Researcher: One glutamate on the target, a rosid protein annotated as ent-kaur-16-ene synthase, chloroplastic-like, draws side chains from every CDR of the starting nanobody.

The target sequence is MECRWDVNGSADFCSEEVEIIYSAIHSTISEIGDKSFGWQGRDVKSHVIKIWLDLLKSMLTEAQWSSNKSVPTLDEYMTTAYVSFASGPIVLPALYFVWPKLSDEVAGHPELLNLFKVMSTCGRLLNDWRSFKRETEEGKLNAVSLYMIHSGGALTEEEAIEHFKGLIDSQRRHLLQLVLQEKDSIIPRPCKDLFWNLIKILHTFYMKDDGFTSNEMISVAKAILNEPISLDEL

The nanobody, numbered sequentially rather than by an antibody scheme, is QVQLQESGGGLVQAGGSLRLSCAASGSLGNVLFEGWYRQAPGKQRELVAVIMKRQHLSADSVKGRFTISRDNAKNTVYLQMDSLRPEDTAVYYCNAMINRGSFQSYWGQGTQVTVSS

The two are predicted to dock like this:
């Protein structure tokens, strides 16, 4: 809509790219909405649209830091980056296919949003912990490099790595507490188990040296992803 | 072996300008980032502005007022400080983070900036 044409081909490519991306997202949202209607008996397309808009907004915020020449604090970065980790468009709509019904009250409930936030925060921390040397060399923002930058370079590389190991462990323990909480929880346990299984997959992928365990990691991911299919057969 | 030396600090009236310089002796090698930090009495050192490879970035508290730049020929990093406020009073330090197999940090000794009301 606000696309601008540029005779250098960048704007044309950008407008054509924008149209292609919009069409792909629109088609994906429509397909998810149509299929989940069969399971839910109601239209959930507006919620799927919001999930995608949240992702796009997070990517825009990150692009705006670069264009505005602004360095975020670590907190500002993490507030955006758990969304830009891009697990939302996959994980959240999957909930509509695991349960016979998922009310708007549950789908938008703060407890569910917090489960997602904790899981995705951990995923972002794992990704950045693994990639920080490469991304720092590329001049990209990364949670570990921002931590080192804002500490004034007073931390060694090893100290920064250990700090983030602690944050990852803290997020994993926090998610487990939320998953195991029964009192005053509105979110069904099978839904919470999905988040726990996903954090286990993420941790396994990022913590393994995959030189000799790649087939094991593929097998673990397949086993976890296939669990919802088995539940459907019951 | 790498030494950083700040200069250009001093006393200035609010609304005024200063330009700080950070000269490097010797070759820095593979520089990951170069930055300016400040520390007011009783406060923690905080980032003011940083150059990350080709990106020149500023902290929000000084954005629009302070600009970081580099003169490669002089091997010097600058901090241009405009519209100074009394809250900007601090010791200003320059820093470089270099990859020499691991990330290593180098600091200058600092230069005092005092902004009078």
């Amino acid at each position: 809509m606000e696309c601008r044409w540029d005779v250098n081909g960048s704007a044309d490519f950008c407008s054509e790219e924008v149209e292609i991306i919009y069409s792909a997202i629109h088609s994906t949202i429509s397909e998810i909405g149509d299929k989940s209607f069969g399971w839910q008996g109601r239209d959930v397309k507006s919620h799927v649209i919001k999930i995608w808009l949240d992702l796009l907004k997070s990517m825009l915020t990150e692009a705006q830091w670069s264009s505005n020449k602004s360095v975020p604090t670590l907190d500002e970065y993490m507030t955006t980056a758990y969304v830009s980790f891009a697990s939302g468009p996959i994980v959240l709509p999957a909930l509509y296919f695991v349960w016979p019904k998922l009310s708007d009250e549950v789908a938008g409930h703060p407890e569910l949003l917090n489960l997602f936030k904790v899981m995705s925060t951990c995923g972002r921390l794992l990704n950045d912990w693994r990639s920080f040397k490469r991304e720092t060399e590329e001049g990209k923002l990364n949670a570990v490099s921002l931590y080192m930058i804002h500490s004034g370079g007073a931390l060694t590389e090893e100290e920064a790595i250990e700090h983030f190991k602690g944050l990852i462990d803290s997020q994993r323990r926090h998610l487990l507490q939320l998953v195991l909480q029964e009192k005053d929880s509105i979110i069904p346990r099978p839904c919470k188990d999905l988040f726990w299984n996903l954090i286990k997959i993420l941790h396994t992928f990022y913590m393994k040296d995959d030189g000799f365990t790649s087939n094991e990691m593929i097998s673990v991911a397949k086993a976890i992803l296939n669990e919802p299919i088995s539940l459907d057969e019951l | 072996q790498v030494q950083l030396q700040e200069s250009g600090g001093g006393l200035v009236q609010a609304g005024g300008s200063l330009r700080l310089s950070c000269a490097a002796s010797g070759s820095l090698g593979n520089v990951l980032f170069e930055g300016w930090y400040r520390q007011a009495p009783g406060k923690q050192r905080e980032l003011v502005a940083v150059i990350m490879k080709r990106q020149h970035l500023s902290a929000d508290s000084v954005k629009g007022r302070f600009t970081i730049s580099r003169d490669n020929a002089k091997n010097t990093v600058y901090l241009q400080m405009d519209s100074l406020r009394p809250e900007d009073t601090a010791v200003y330090y320059c820093n470089a983070m270099i990859n020499r197999g691991s990330f290593q940090s180098y600091w200058g000794q600092g230069t005092q900036v005092t902004v009078s009301s």

Modeller: That is the target's E137, which hydrogen-bonds to the binder's N30 and N99 and forms a salt bridge with its K53. All structures and binding effects here are computed, not measured. Each mutant is compared with the reference, the best design so far.

Researcher: How does F33V with F103N change affinity?

Modeller: It probably lowers it. In CDR1, V33 still meets the target's I149. In CDR3, N103 hydrogen-bonds to the target's E157 but leaves the F132, K133, T136 and M148 patch that phenylalanine covers. A polar contact may be poor compensation for that packing, though either mutation could contribute.

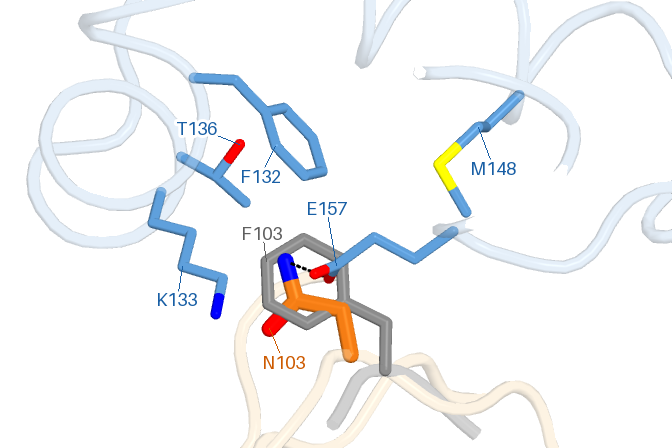
The binder's F103N near target F132, K133, T136, M148 and E157, with the old side chain gray, the new orange and target residues blue. Throughout, dashed lines are the polar contacts of just the one model drawn; the text follows the consensus of the predictions, so the two can differ.

Researcher: Might a mutant with L57P, S102L and F103K bind more poorly?

Modeller: Yes, much poorer binding is expected. No reliable complex emerges, so the new contacts are unknown. Proline might distort CDR2 where L57 rests on the target's K69, S70 and V71, and K103 would bring positive charge near the target's K133.

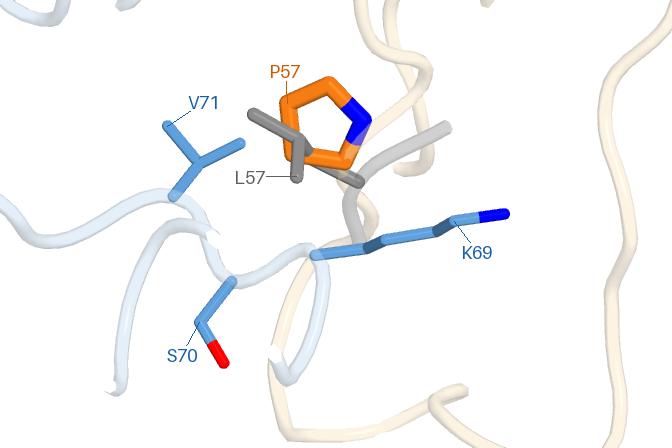
The binder's L57P with target K69, S70 and V71.

Researcher: What is the impact of F33L and S105G on the bound state?

Modeller: It is predicted to be destabilised. L33 retains the target's I149, while G105 in CDR3 loses contact with its G153. Farther off, the backbone hydrogen bond between binder S58 and target V71 disappears, suggesting a shift in seating that I cannot assign to either mutation.

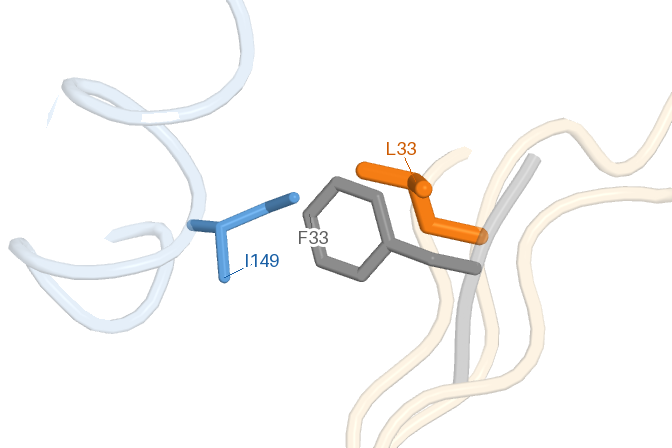
The binder's F33L with target I149.

Researcher: Q55L with L57I, keep or toss?

Modeller: Toss; predicted binding worsens sharply. In CDR2, L55 cannot make glutamine's hydrogen bond to the backbone of target G139. I57 keeps leucine's partners, but binder S58 loses its bond to V71, and K53 its salt bridge to E137. Branching close to the backbone at 57 may unsettle the loop.

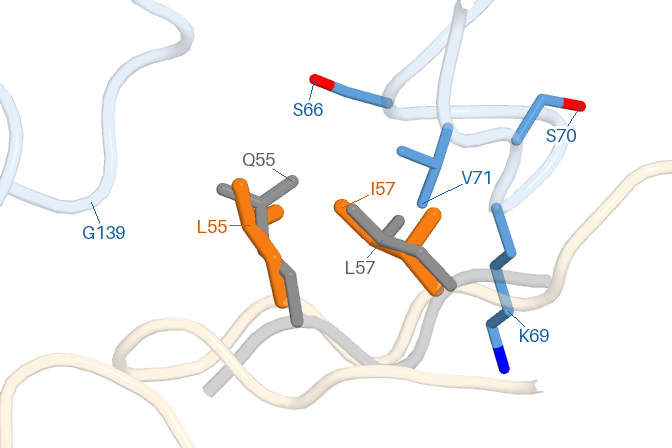
The binder's L57I and Q55L with target S66, K69, S70, V71 and G139.

Researcher: What's the likely effect of N30Y and L57N?

Modeller: Likely a large loss in binding, with no trustworthy placement of the nanobody. The mutations remove the CDR1 amide that bonds to target E137 and the leucine against target V71. Either could matter.

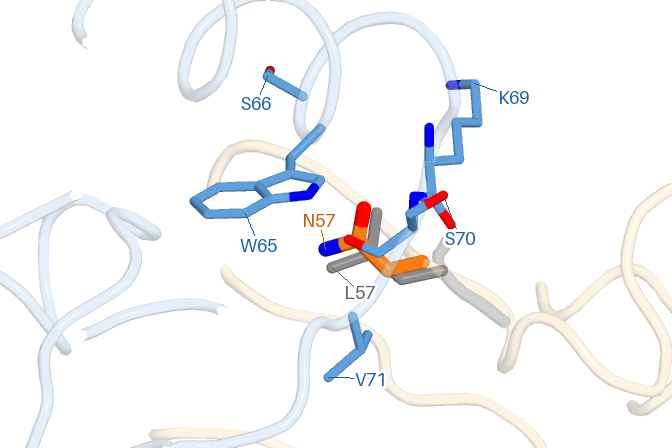
The binder's L57N with target W65, S66, K69, S70 and V71.

Researcher: Give me a call on L32H, S58G and G101K.

Modeller: Cut; binding is expected to worsen. G58 preserves the backbone bonds to target K69 and V71, and K101 in CDR3 finds no lasting partner. In CDR1, H32 keeps leucine's contact with target T136 but not E137. The binder's N30 and N99 also lose their bonds to E137, a plausible source of the cost.

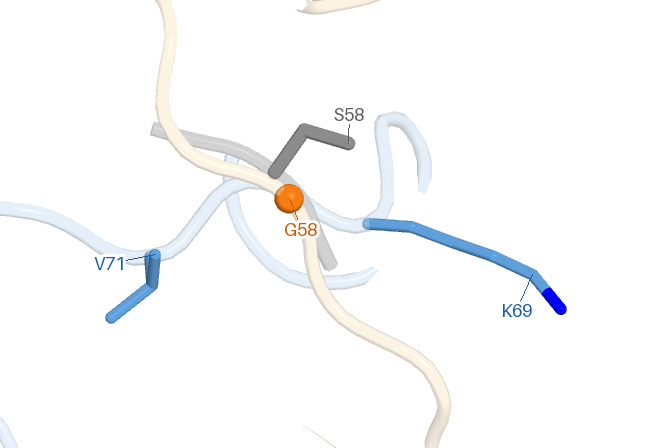
The binder's S58G with target K69 and V71.

Researcher: How do F33W and S58Y change affinity?

Modeller: They probably raise it, and this mutant becomes the reference. W33 reaches beyond the target's I149 to T136 and M148. Y58 keeps the backbone bonds and lays its ring against target K69, whose hydrocarbon stem suits an aromatic face. The added packing seems to outweigh losses that include the binder's K53 salt bridge.

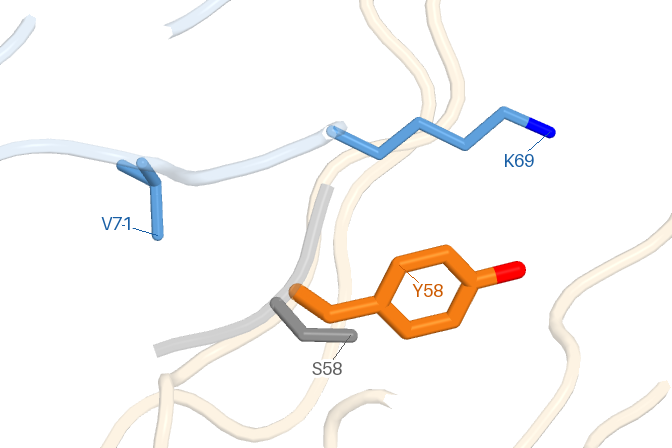
The binder's S58Y with target K69 and V71.

Researcher: Might M52F, H56P and L57Y weaken binding?

Modeller: No; this mutant should bind better, and it is the new reference. All three sit in CDR2. Where methionine meets target G139 and I149, F52 also covers T136, K140 and L141. P56 settles against target K69, which histidine only grazes. Y57 gives up target S70 but adds S66, V71 and L141. The K53 salt bridge returns as well. Broader packing is a reasonable explanation, though the credit cannot be divided.

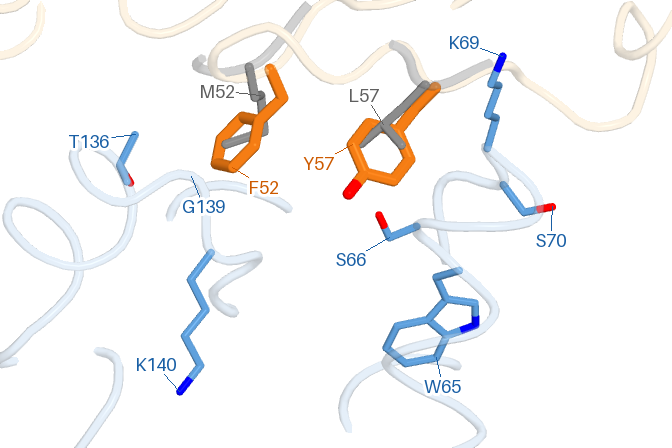
The binder's M52F and L57Y with target W65, S66, K69, S70, T136, G139 and K140.

Researcher: What do F52S and Y58D do to the bound state?

Modeller: They are predicted to destabilise it greatly. Serine is too small to cover phenylalanine's patch and only brushes target G139. D58 loses the packing on target K69 and the backbone bond to V71, with no salt bridge in return. Binder Y57 also slips off target S66 and L141.

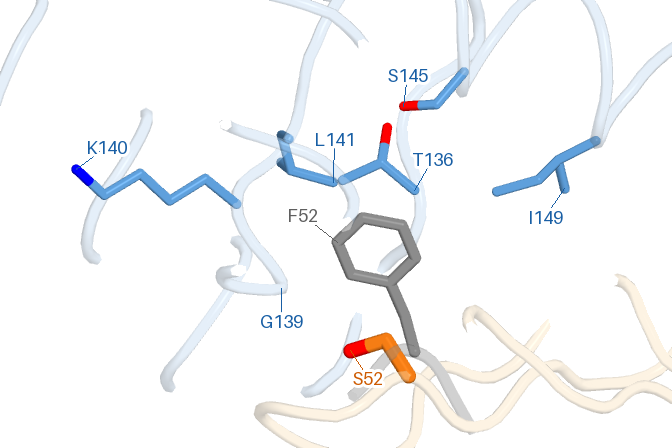
The binder's F52S with target T136, G139, K140, L141, S145 and I149.

Researcher: Keep or toss Y58A, S102K and S105R?

Modeller: Either; predicted binding is about the same, so the reference stays. A58 loses the ring's contact with target K69 but holds both backbone bonds. In CDR3, where the serines hardly engage, K102 forms a salt bridge with target E158 and R105 bonds to the backbone of M148. The ring may be dispensable, or these gains may mask its loss.

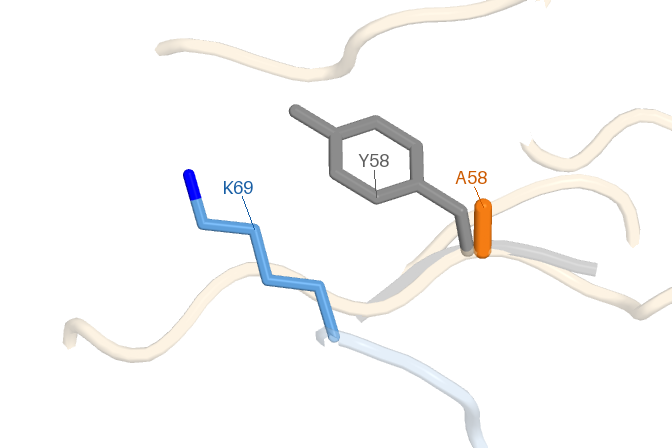
The binder's Y58A with target K69.

Researcher: What's the likely effect of K53R with S102K?

Modeller: Likely no real change in binding. R53 keeps lysine's salt bridge to target E137 and adds a hydrogen bond to its backbone, while K102 again pairs with target E158. Such polar contacts may gain little because water competes for the same groups.

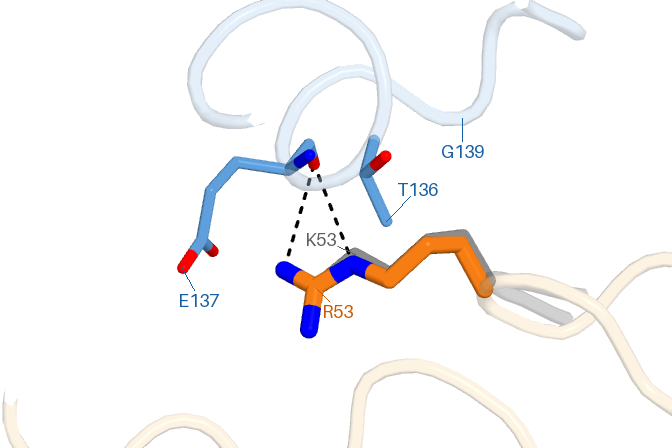
The binder's K53R with target T136, E137 and G139.

Researcher: And your call on K53R with S105A?

Modeller: Indifferent; predicted binding is flat. R53 makes the same contacts, and A105 gives up only a faint touch on target G153. Either basic residue appears to serve at 53.

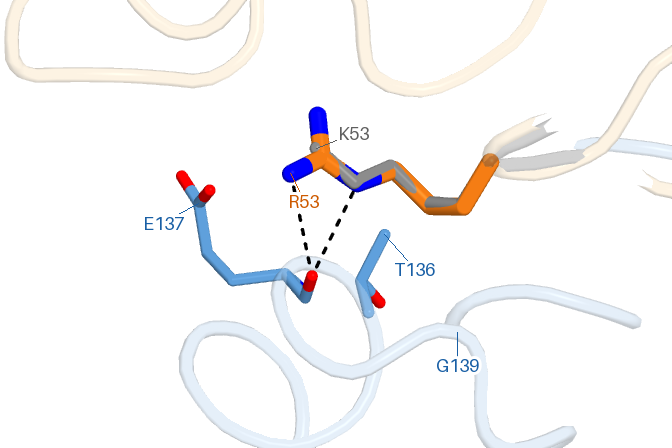
The binder's K53R with target T136, E137 and G139.

Researcher: How does affinity respond to F52H and Y58W?

Modeller: It probably falls. H52 bonds to the backbone of target T136 but loses phenylalanine's packing on K140, L141 and I149, so a smaller, polar ring seems less suited here. W58 still lies against target K69, but its backbone bond to V71 is gone.

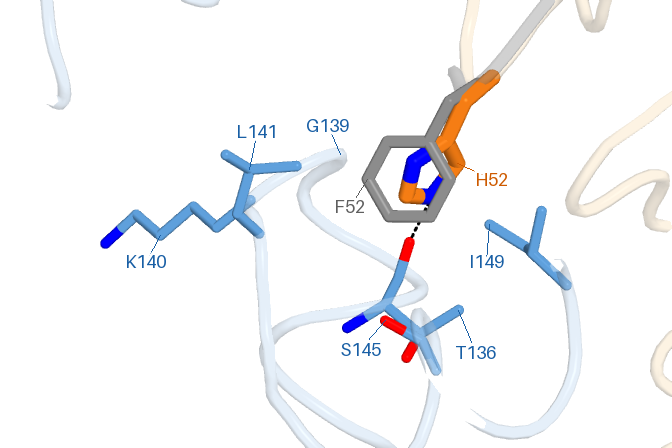
The binder's F52H with target T136, G139, K140, L141, S145 and I149.

Researcher: Might Q55T with S105T bind more poorly?

Modeller: No; binding should be similar. In the reference, Q55 now bonds to the backbone of target S66. The shorter threonine loses that bond, which therefore looks inessential. T105, like serine, only skims target G153.

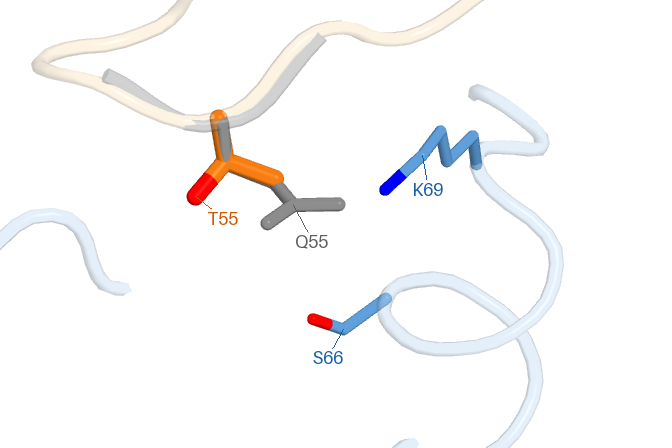
The binder's Q55T with target S66 and K69.

Researcher: How do F52D, K53G and Q55S affect the bound state?

Modeller: They are predicted to destabilise it severely, leaving no dependable arrangement to inspect. Aspartate would bring charge to the greasy patch around target L141 and I149, and glycine removes the side chain that pairs with target E137. Both are plausible causes.

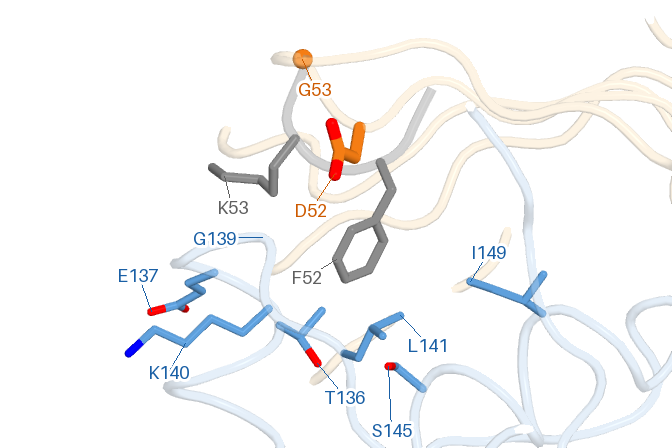
The binder's F52D and K53G with target T136, E137, G139, K140, L141, S145 and I149.

Researcher: N30Y with F103V, keep or toss?

Modeller: Toss; predicted binding worsens. Y30 leans on target E137 without asparagine's hydrogen bond, and the K53 salt bridge goes too. V103 keeps target F132, K133 and the backbone bond to E157, but no longer reaches T136 or M148. Valine may simply be too short, though its effect is not isolated.

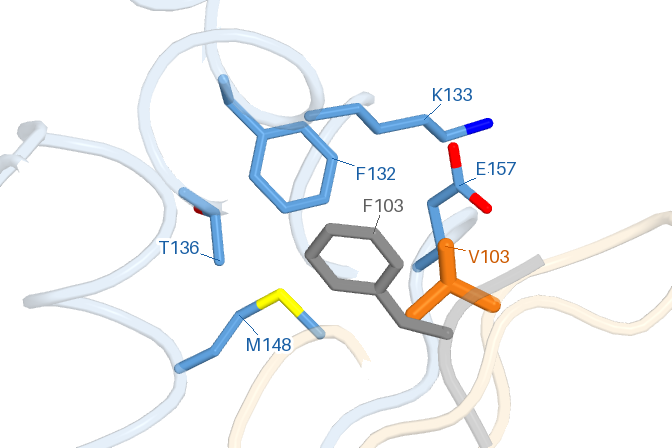
The binder's F103V with target F132, K133, T136, M148 and E157.

Researcher: Which design is best overall?

Modeller: The one carrying F33W, M52F, H56P, L57Y and S58Y. Its interface is modelled with confidence, and it is predicted to bind far better than the start.

Its sequence is QVQLQESGGGLVQAGGSLRLSCAASGSLGNVLWEGWYRQAPGKQRELVAVIFKRQPYYADSVKGRFTISRDNAKNTVYLQMDSLRPEDTAVYYCNAMINRGSFQSYWGQGTQVTVSS

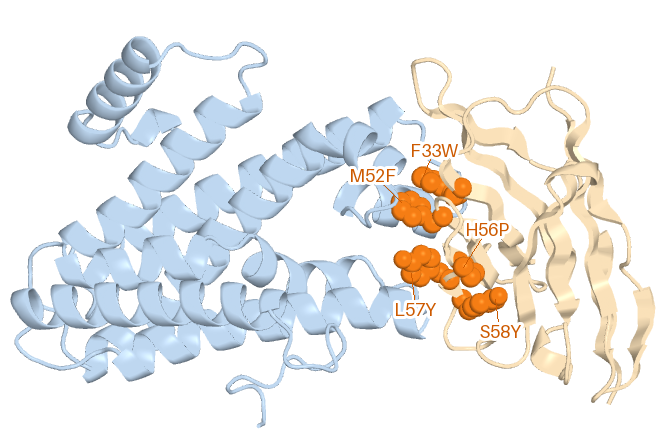
The whole final complex, with the target pale blue, the binder pale orange and side chains that differ from the start as orange spheres.

Researcher: What does this target want from a binder?

Modeller: The predictions favor broad aromatic packing, though mutations always come in groups, so individual preferences are inferred. Binder W33, F52 and F103 share the surface formed by the target's F132, T136, L141, M148 and I149, and Y57 bridges from L141 to the S66, K69 and V71 region. The unvaried framework residues Y37, L47 and W107 add contacts around target I149 and G152.

They also favor keeping the binder's N30 and N99 as hydrogen-bond partners for target E137, with L32 alongside and lysine or arginine at 53. At binder position 58, tyrosine or alanine preserves the backbone pairing with target K69 and V71, whereas mutants with aspartate or tryptophan lose part of it. Binder positions 55, 102 and 105 tolerate some changes, but extra polar contacts from 102 and 105 bring no net predicted gain.

The predictions argue against smaller or polar replacements for the rings at 33, 52 and 103, tyrosine at 30, and proline, isoleucine or asparagine at 57.